The binder covers a long, mostly helical face of the small subunit of exodeoxyribonuclease VII from Bacteroidota. Leucines, valines and a few aromatic rings run along this surface, with charged and polar side chains beside them. The binder, a 76-residue minibinder, lays two helices against it.

Target sequence: MPRLKEIGIFMDAQQVEALSYSQALQALDDIVAQLEEGKVDFDSIKPLVQEADLLLRHCQALLTGTQHDVDTIAAQWKVLLEGEPEQAD

Starting binder: SIKEAMNIIILIFYEIFLRLMRRLKKKAEEYIEIVSGMPDSDELEDLLSTLEGLLRKVKAEEEIVEEQIEEAEEEA

In silico complex, binder last:
Amino acid sequence: MPRLKEIGIFMDAQQVEALSYSQALQALDDIVAQLEEGKVDFDSIKPLVQEADLLLRHCQALLTGTQHDVDTIAAQWKVLLEGEPEQAD
Amino acid sequence: SIKEAMNIIILIFYEIFLRLMRRLKKKAEEYIEIVSGMPDSDELEDLLSTLEGLLRKVKAEEEIVEEQIEEAEEEA
């Protein structure tokens, strides 16, 4: 089973920016796991580190956006709950 | 409340990210040590600079995320 990193395929900035938070975390976990296994070719260390850097930045941006989205959703739910009379059955 | 429930979800996201950053930080430090022990070359200096750059970013992001976690816990 070929691994993309083993054949020298790494994501660029545009590909990273298209990832969801879950996808970005998975990609970063894959890099960290490869580094932890100690089977990484020396020539692959730099591009792996560069990809990890892109993923860190993307995850931070998504967390900031997620906090904003959560605040927006919570405000919407508050309006819906307060805007409709609560009726007991 | 709904705000409190959503803050807990965000806290889980921050915790997952923080744990991953700590693992990456440990590996970056290990590779910096290995590369620093090798004979100097332009290629190894470039790799070391790249690793040190990553380590600086991870440490900065770790600090930010820890503050976000603390803030979320205070609101809970």
């Amino acid at each position: 089973m070929p691994r993309l990193k083993e054949i020298g395929i790494f994501m660029d900035a545009q590909q990273v920016e298209a990832l969801s938070y879950s996808q970005a975390l998975q990609a970063l976990d894959d890099i960290v796991a490869q580094l932890e296994e100690g089977k990484v070719d020396f020539d692959s260390i730099k591009p792996l580190v560069q990809e990890a850097d892109l993923l860190l930045r993307h995850c931070q941006a998504l967390l900031t956006g997620t906090q904003h989205d959560v605040d927006t959703i919570a405000a919407q739910w508050k309006v819906l709950l307060e805007g409709e009379p609560e009726q007991a059955d | 409340s709904i705000k409190e429930a959503m803050n807990i979800i965000i806290l889980i996201f921050y915790e997952i990210f923080l744990r991953l950053m700590r693992r990456l930080k440990k590996k970056a430090e290990e590779y910096i040590e290995i590369v620093s022990g090798m004979p100097d070359s332009d290629e190894l200096e470039d790799l070391l600079s790249t690793l040190e750059g990553l380590l600086r970013k991870v440490k900065a992001e770790e600090e930010i995320v820890e503050e976000q976690i603390e803030e979320a816990e205070e609101e809970a």

All structures and binding verdicts here come from calculation, not from experiment. Every substitution is in the binder, and each mutant is built on and compared with the running best, initially the starting binder.

Problem: What does L24M, in the first helix, do?

Solution: It is predicted to diminish binding greatly and is discarded. The binder's Leu24 rests on target Val32 and Leu56, whereas methionine meets Leu28 and Val32, leaving Leu56 to binder Glu61. A flexible, unbranched chain may fit this hydrophobic patch less snugly, but so small a rearrangement hardly explains so large a loss.

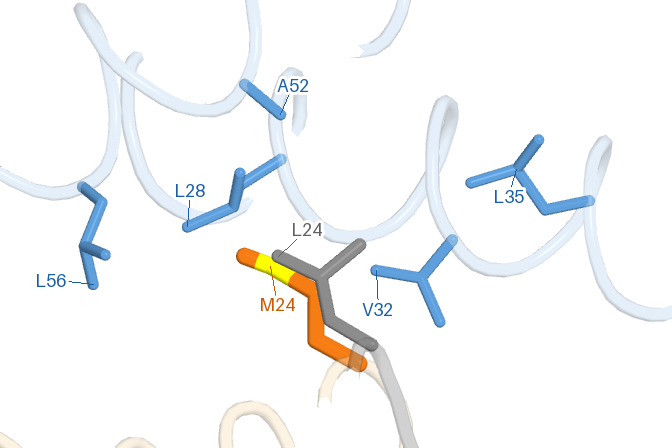
L24M near target Leu28, Val32 and Leu56, with the old side chain gray, the new one orange and the target's residues blue. Throughout, dashed lines are the polar contacts of just the one model drawn; the discussion ignores those that don't recur across predictions.

Problem: How do F13Y and L20F fare together in the first helix?

Solution: The mutant is far inferior by the score and is dropped. Like phenylalanine, binder Tyr13 lies against target Tyr21 and makes a backbone hydrogen bond to it; it also reaches target Leu63. Binder Leu20 touches target Leu28, Asp29 and Val32, but Phe20 touches Leu25 and Asp29. Losing two nonpolar partners could be costly, though neither substitution is tested alone.

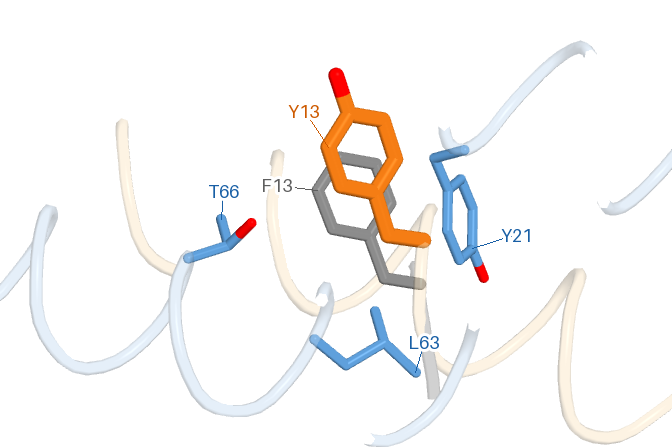
F13Y with target Tyr21, Leu63 and Thr66.

Problem: What follows from Y31N in the first helix with E43R in the second?

Solution: The pair is expected to reduce affinity sharply, so the running best stands. Binder Tyr31 covers target Leu35 and Ile45, which the short, polar asparagine scarcely reaches. Binder Arg43 forms a salt bridge with target Asp43, where glutamate had no lasting contact. Uncovering the hydrophobic residues plausibly outweighs the new charge pair.

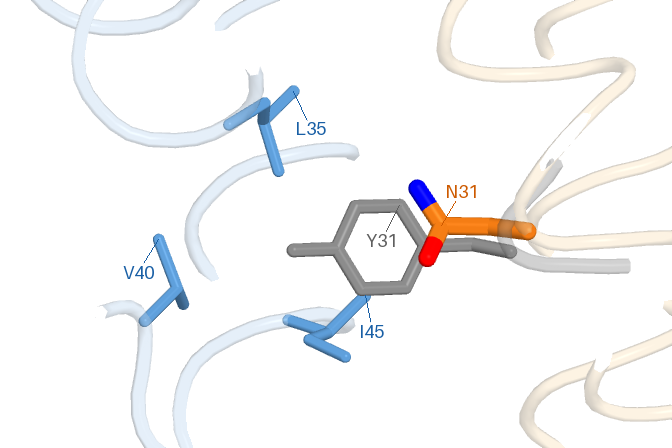
Y31N with target Leu35, Val40 and Ile45.

Problem: What happens with Y31F alone?

Solution: This substitution is predicted to be harmful and is not kept. The binder's ring still sits on target Leu35 and Ile45, so the packing does not explain the decline. Only the hydroxyl is gone. In the F13Y and L20F mutant, binder Tyr31 hydrogen-bonds to the backbone of target Leu35, which suggests a use for that group.

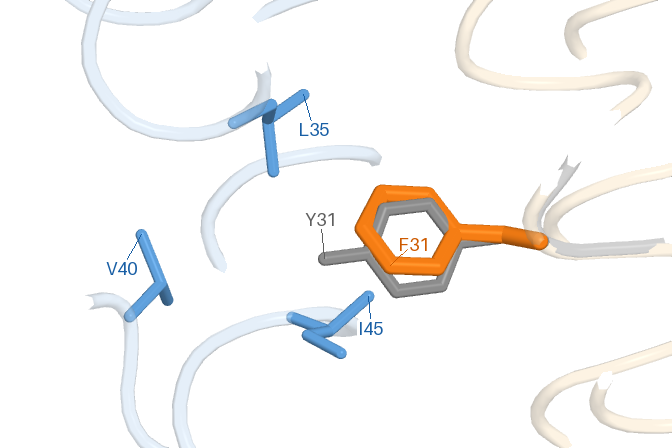
Y31F beside target Leu35, Val40 and Ile45.

Problem: How does K27V in the first helix combine with E43K in the second?

Solution: The combination is predicted to boost binding and becomes the running best. Binder Val27 retains lysine's contacts with target Leu35 and Glu36 using a compact, nonpolar side chain. Binder Lys43 pairs with target Asp43, replacing a like charge with an opposite one. Binder Tyr31 also gains the hydrogen bond to the target's Leu35 backbone, while binder Met38 leaves target Phe42. Either substitution, or both, could be responsible.

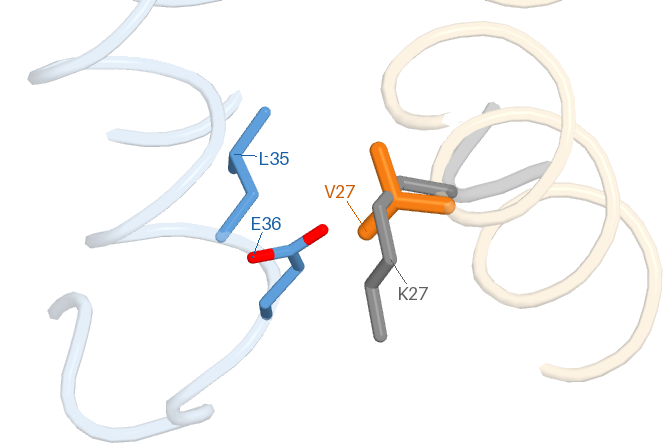
K27V with target Leu35 and Glu36.

Problem: What is the effect of L24I and L54P, one in each helix?

Solution: They are predicted to be very harmful and are rejected. In the running best, binder Leu24 touches target Val32, and binder Leu54 lies on target Val49 and Asp53. The mutant has no reliable modelled placement, so its contacts cannot be read. Proline, which lacks the backbone hydrogen a helix needs, is the likelier culprit, although isoleucine may contribute.

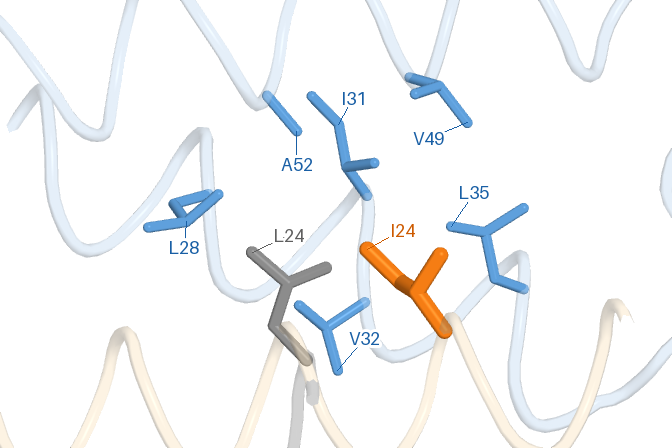
L24I laid onto the earlier design's pose, near target Leu28, Val32 and Leu35.

Problem: Where do L20V, V27Q and K57L take the design?

Solution: Expected affinity falls steeply, and none of them is carried forward. Beforehand, binder Leu20 spans target Leu25, Leu28, Asp29 and Val32, binder Val27 meets target Leu35 and Glu36, and binder Lys57 forms a salt bridge with target Asp53. Leucine cannot make that bridge, and glutamine is more polar than valine. The mutant's position on the target is too uncertain to show what matters.

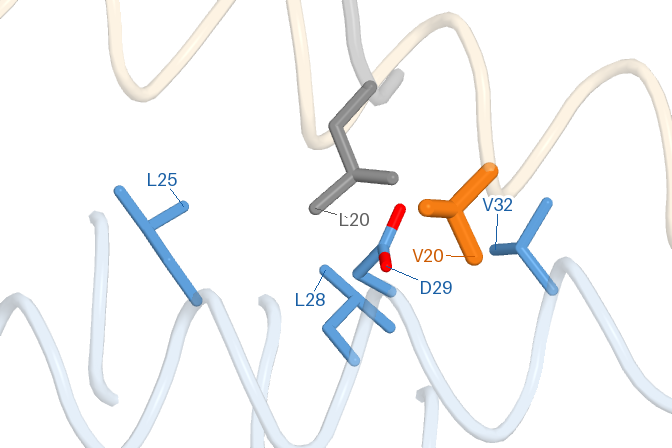
L20V laid onto the earlier design's pose, with target Leu25, Leu28, Asp29 and Val32.

Problem: What does L24F do in the first helix?

Solution: It is predicted to be harmless but brings no gain, so leucine stays. Binder Leu24 touches only target Val32, while the ring adds Leu35, Val49, Ala52 and Leu56. Meanwhile binder Thr50, Lys57 and Glu61 lose packing against target Val49, Asp53 and Gln60, respectively. The pocket seems to accept a ring, perhaps at the expense of the second helix's fit.

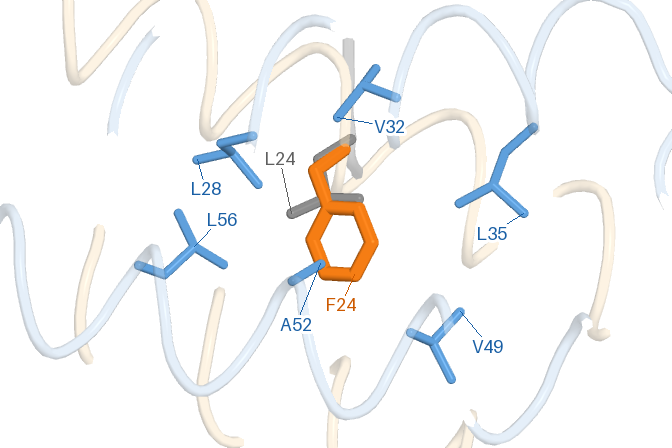
L24F among target Val32, Leu35, Val49, Ala52 and Leu56.

Problem: How does F13Q fare with A72T and E75K, near the end of the second helix?

Solution: This mutant is superior by the score and takes over as the running best. Binder Gln13 keeps the packing and backbone hydrogen bond with target Tyr21 but gives up phenylalanine's contacts with target Leu63 and Thr66. Two previously idle binder positions join in: Thr72 hydrogen-bonds to target Gln67, and Lys75 forms a salt bridge with target Asp71. These polar links may anchor the helix's end, but the credit cannot be divided among the three.

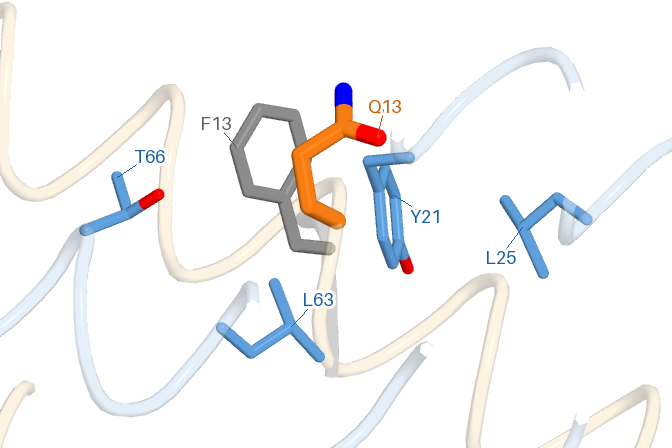
F13Q with target Tyr21, Leu25, Leu63 and Thr66.

Problem: What comes of L24W and Y31F in the first helix with L47M in the second?

Solution: The set is predicted to diminish binding severely and is abandoned. Binder Trp24 extends from target Val32 to Leu35, Val49, Ala52 and Leu56. However, binder Phe31 keeps only target Ile45, losing both packing and hydrogen bond at Leu35. Binder Met47 holds target Phe42 and Ile45 but loses Lys46. Y31F already scores worse alone, and tryptophan's bulk may add strain.

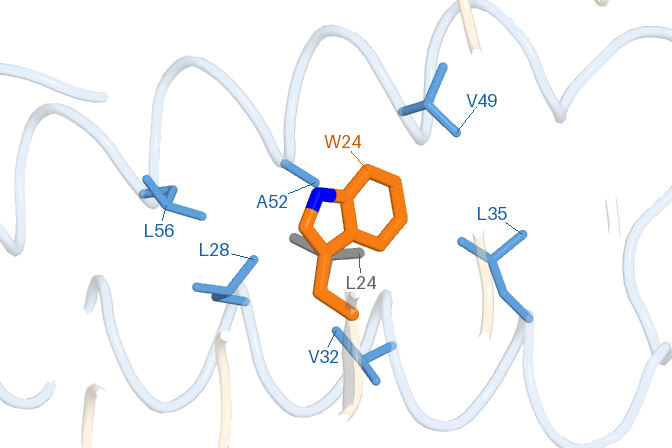
L24W among target Val32, Leu35, Val49, Ala52 and Leu56.

Problem: What does L20V do by itself?

Solution: Predicted binding is essentially unchanged, and the running best keeps leucine. The binder's smaller valine holds target Leu25 and Leu28 while releasing Asp29 and Val32, so those two contacts seem dispensable. The earlier triple mutant containing L20V therefore probably suffers from V27Q, K57L or the combination, although the background now differs.

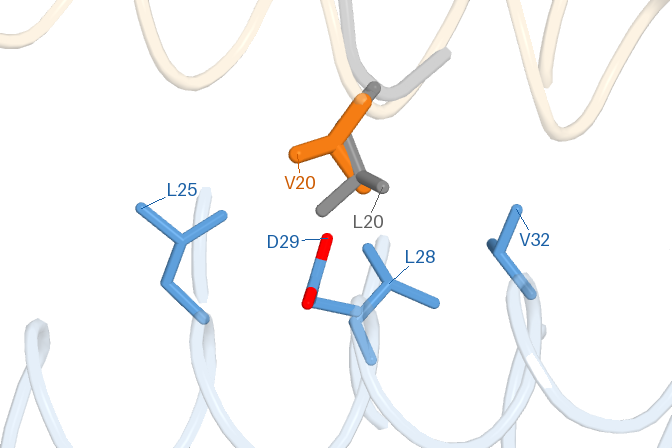
L20V with target Leu25, Leu28, Asp29 and Val32.

Problem: How do K3E, F17W and V27A, all in the first helix, play out?

Solution: Together they are expected to leave affinity about level, and they are not adopted. Binder Glu3 trades lysine's contact with target Ala74 for a salt bridge to target Lys78. Binder Trp17 keeps target Leu56, Cys59 and Leu63, drops Gln60 and adds Leu25 and Leu28. Binder Ala27 loses target Glu36 and only grazes Leu35, and binder Gln13 parts from target Tyr21. Gains and losses may simply cancel.

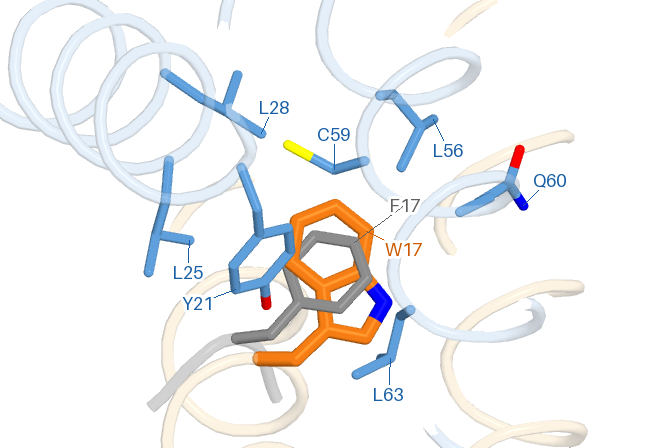
F17W among target Leu25, Leu28, Leu56, Cys59 and Leu63.

Problem: What is the result of V58I in the second helix?

Solution: The score rates it about equal, so valine remains. Binder Val58 touches target Leu56, which isoleucine only brushes despite its extra carbon. This contact appears peripheral, perhaps because binder Phe17 and Met21 also cover that leucine.

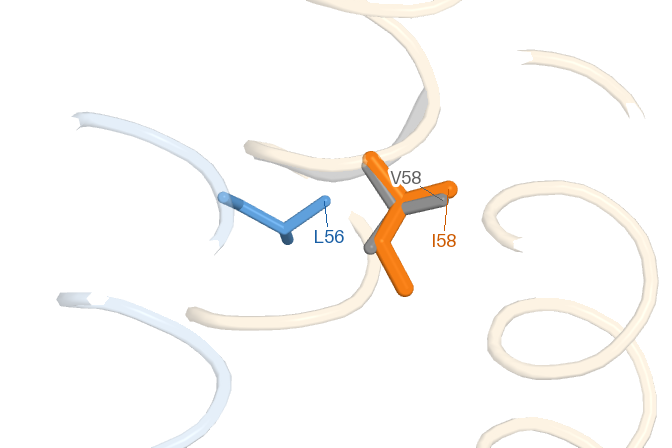
V58I next to target Leu56.

Problem: What do Y14N, L20D and V27R do along the first helix?

Solution: They are expected to reduce affinity drastically and are set aside. The substitutions remove binder Tyr14 from target Leu63, binder Leu20 from the patch around target Leu25 and Leu28, and binder Val27 from target Leu35 and Glu36. No dependable arrangement of the complex emerges. Polar or charged groups probably suit these leucines poorly, and binder Asp20 could also repel target Asp29.

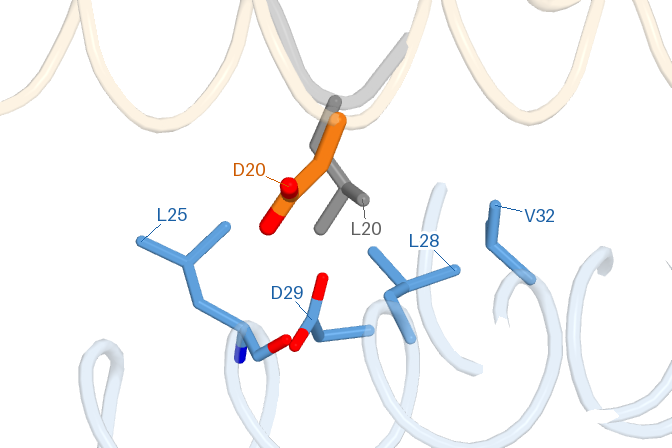
L20D with target Leu25, Leu28, Asp29 and Val32.

Problem: How does I10L fare in the first helix?

Solution: The swap is predicted to be neutral and is not retained. Either side chain at binder position 10 lies on target Thr66 and Gln67, so the branching pattern seems unimportant here. Target Gln67 merely changes hydrogen-bond partners, from binder Thr72 to binder Tyr14.

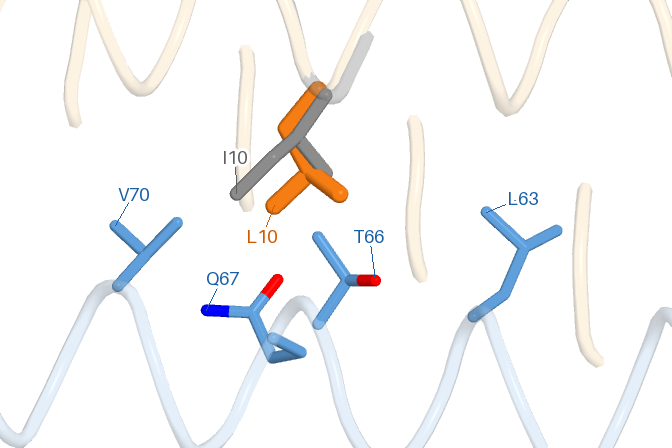
I10L with target Leu63, Thr66, Gln67 and Val70.

Problem: What does K3I do at the start of the first helix?

Solution: It is predicted to be helpful, and the mutant becomes the running best. Binder Lys3 touches target Ala74, and isoleucine keeps that contact while adding target Trp77, although binder Met6 loses target Ile73. A branched hydrocarbon probably suits the alanine and tryptophan better than a charged chain does.

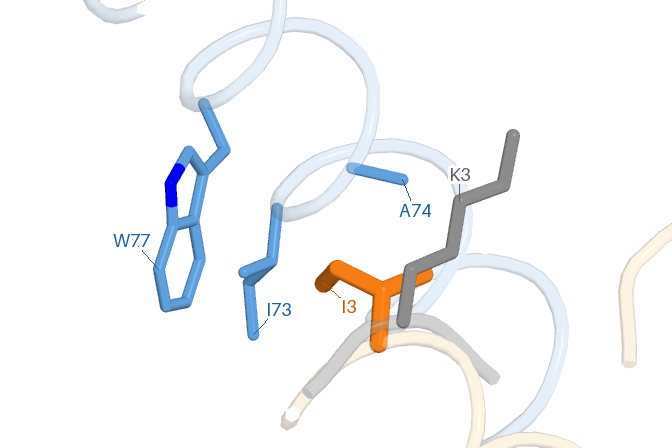
K3I with target Ile73, Ala74 and Trp77.

That mutant is the best design overall. It carries K3I, F13Q, K27V, E43K, A72T and E75K, has a confidently modelled interface, and is far superior to the starting binder by the score.

Final binder: SIIEAMNIIILIQYEIFLRLMRRLKKVAEEYIEIVSGMPDSDKLEDLLSTLEGLLRKVKAEEEIVEEQIEETEEKA

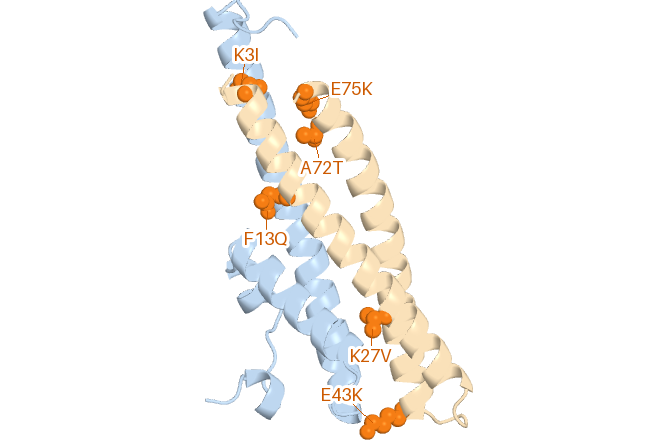
The final complex, with the target pale blue, the binder pale orange and the side chains that differ from the start as orange spheres.

The predictions favor a continuous nonpolar stripe on the binder. Binder Ile3 suits target Ala74 and Trp77, binder Phe17 covers target Leu56, Cys59 and Leu63, and binder Leu47 meets target Phe42 and Ile45. Binder position 10 accepts isoleucine or leucine, position 20 leucine or valine, and position 24 leucine or phenylalanine. At binder position 31, tyrosine is preferred, with its ring on target Leu35 and Ile45 and a hydrogen bond to the Leu35 backbone.

Around that stripe, the favored design offers complementary polar groups. Binder Arg23 pairs with target Asp29 and Glu36, and binder Asp46 with target Lys46. Binder Lys43, Lys57 and Lys75 pair with target Asp43, Asp53 and Asp71, respectively, and binder Thr72 hydrogen-bonds to target Gln67. None of these links is tested alone.

The predictions argue against methionine at binder position 24 and against removing the hydroxyl of binder Tyr31. Less directly, from mutants with several substitutions, they discourage proline within the second helix, phenylalanine or aspartate at binder position 20, and short polar side chains at binder positions 14 and 31. Touching more target residues does not by itself improve predicted binding.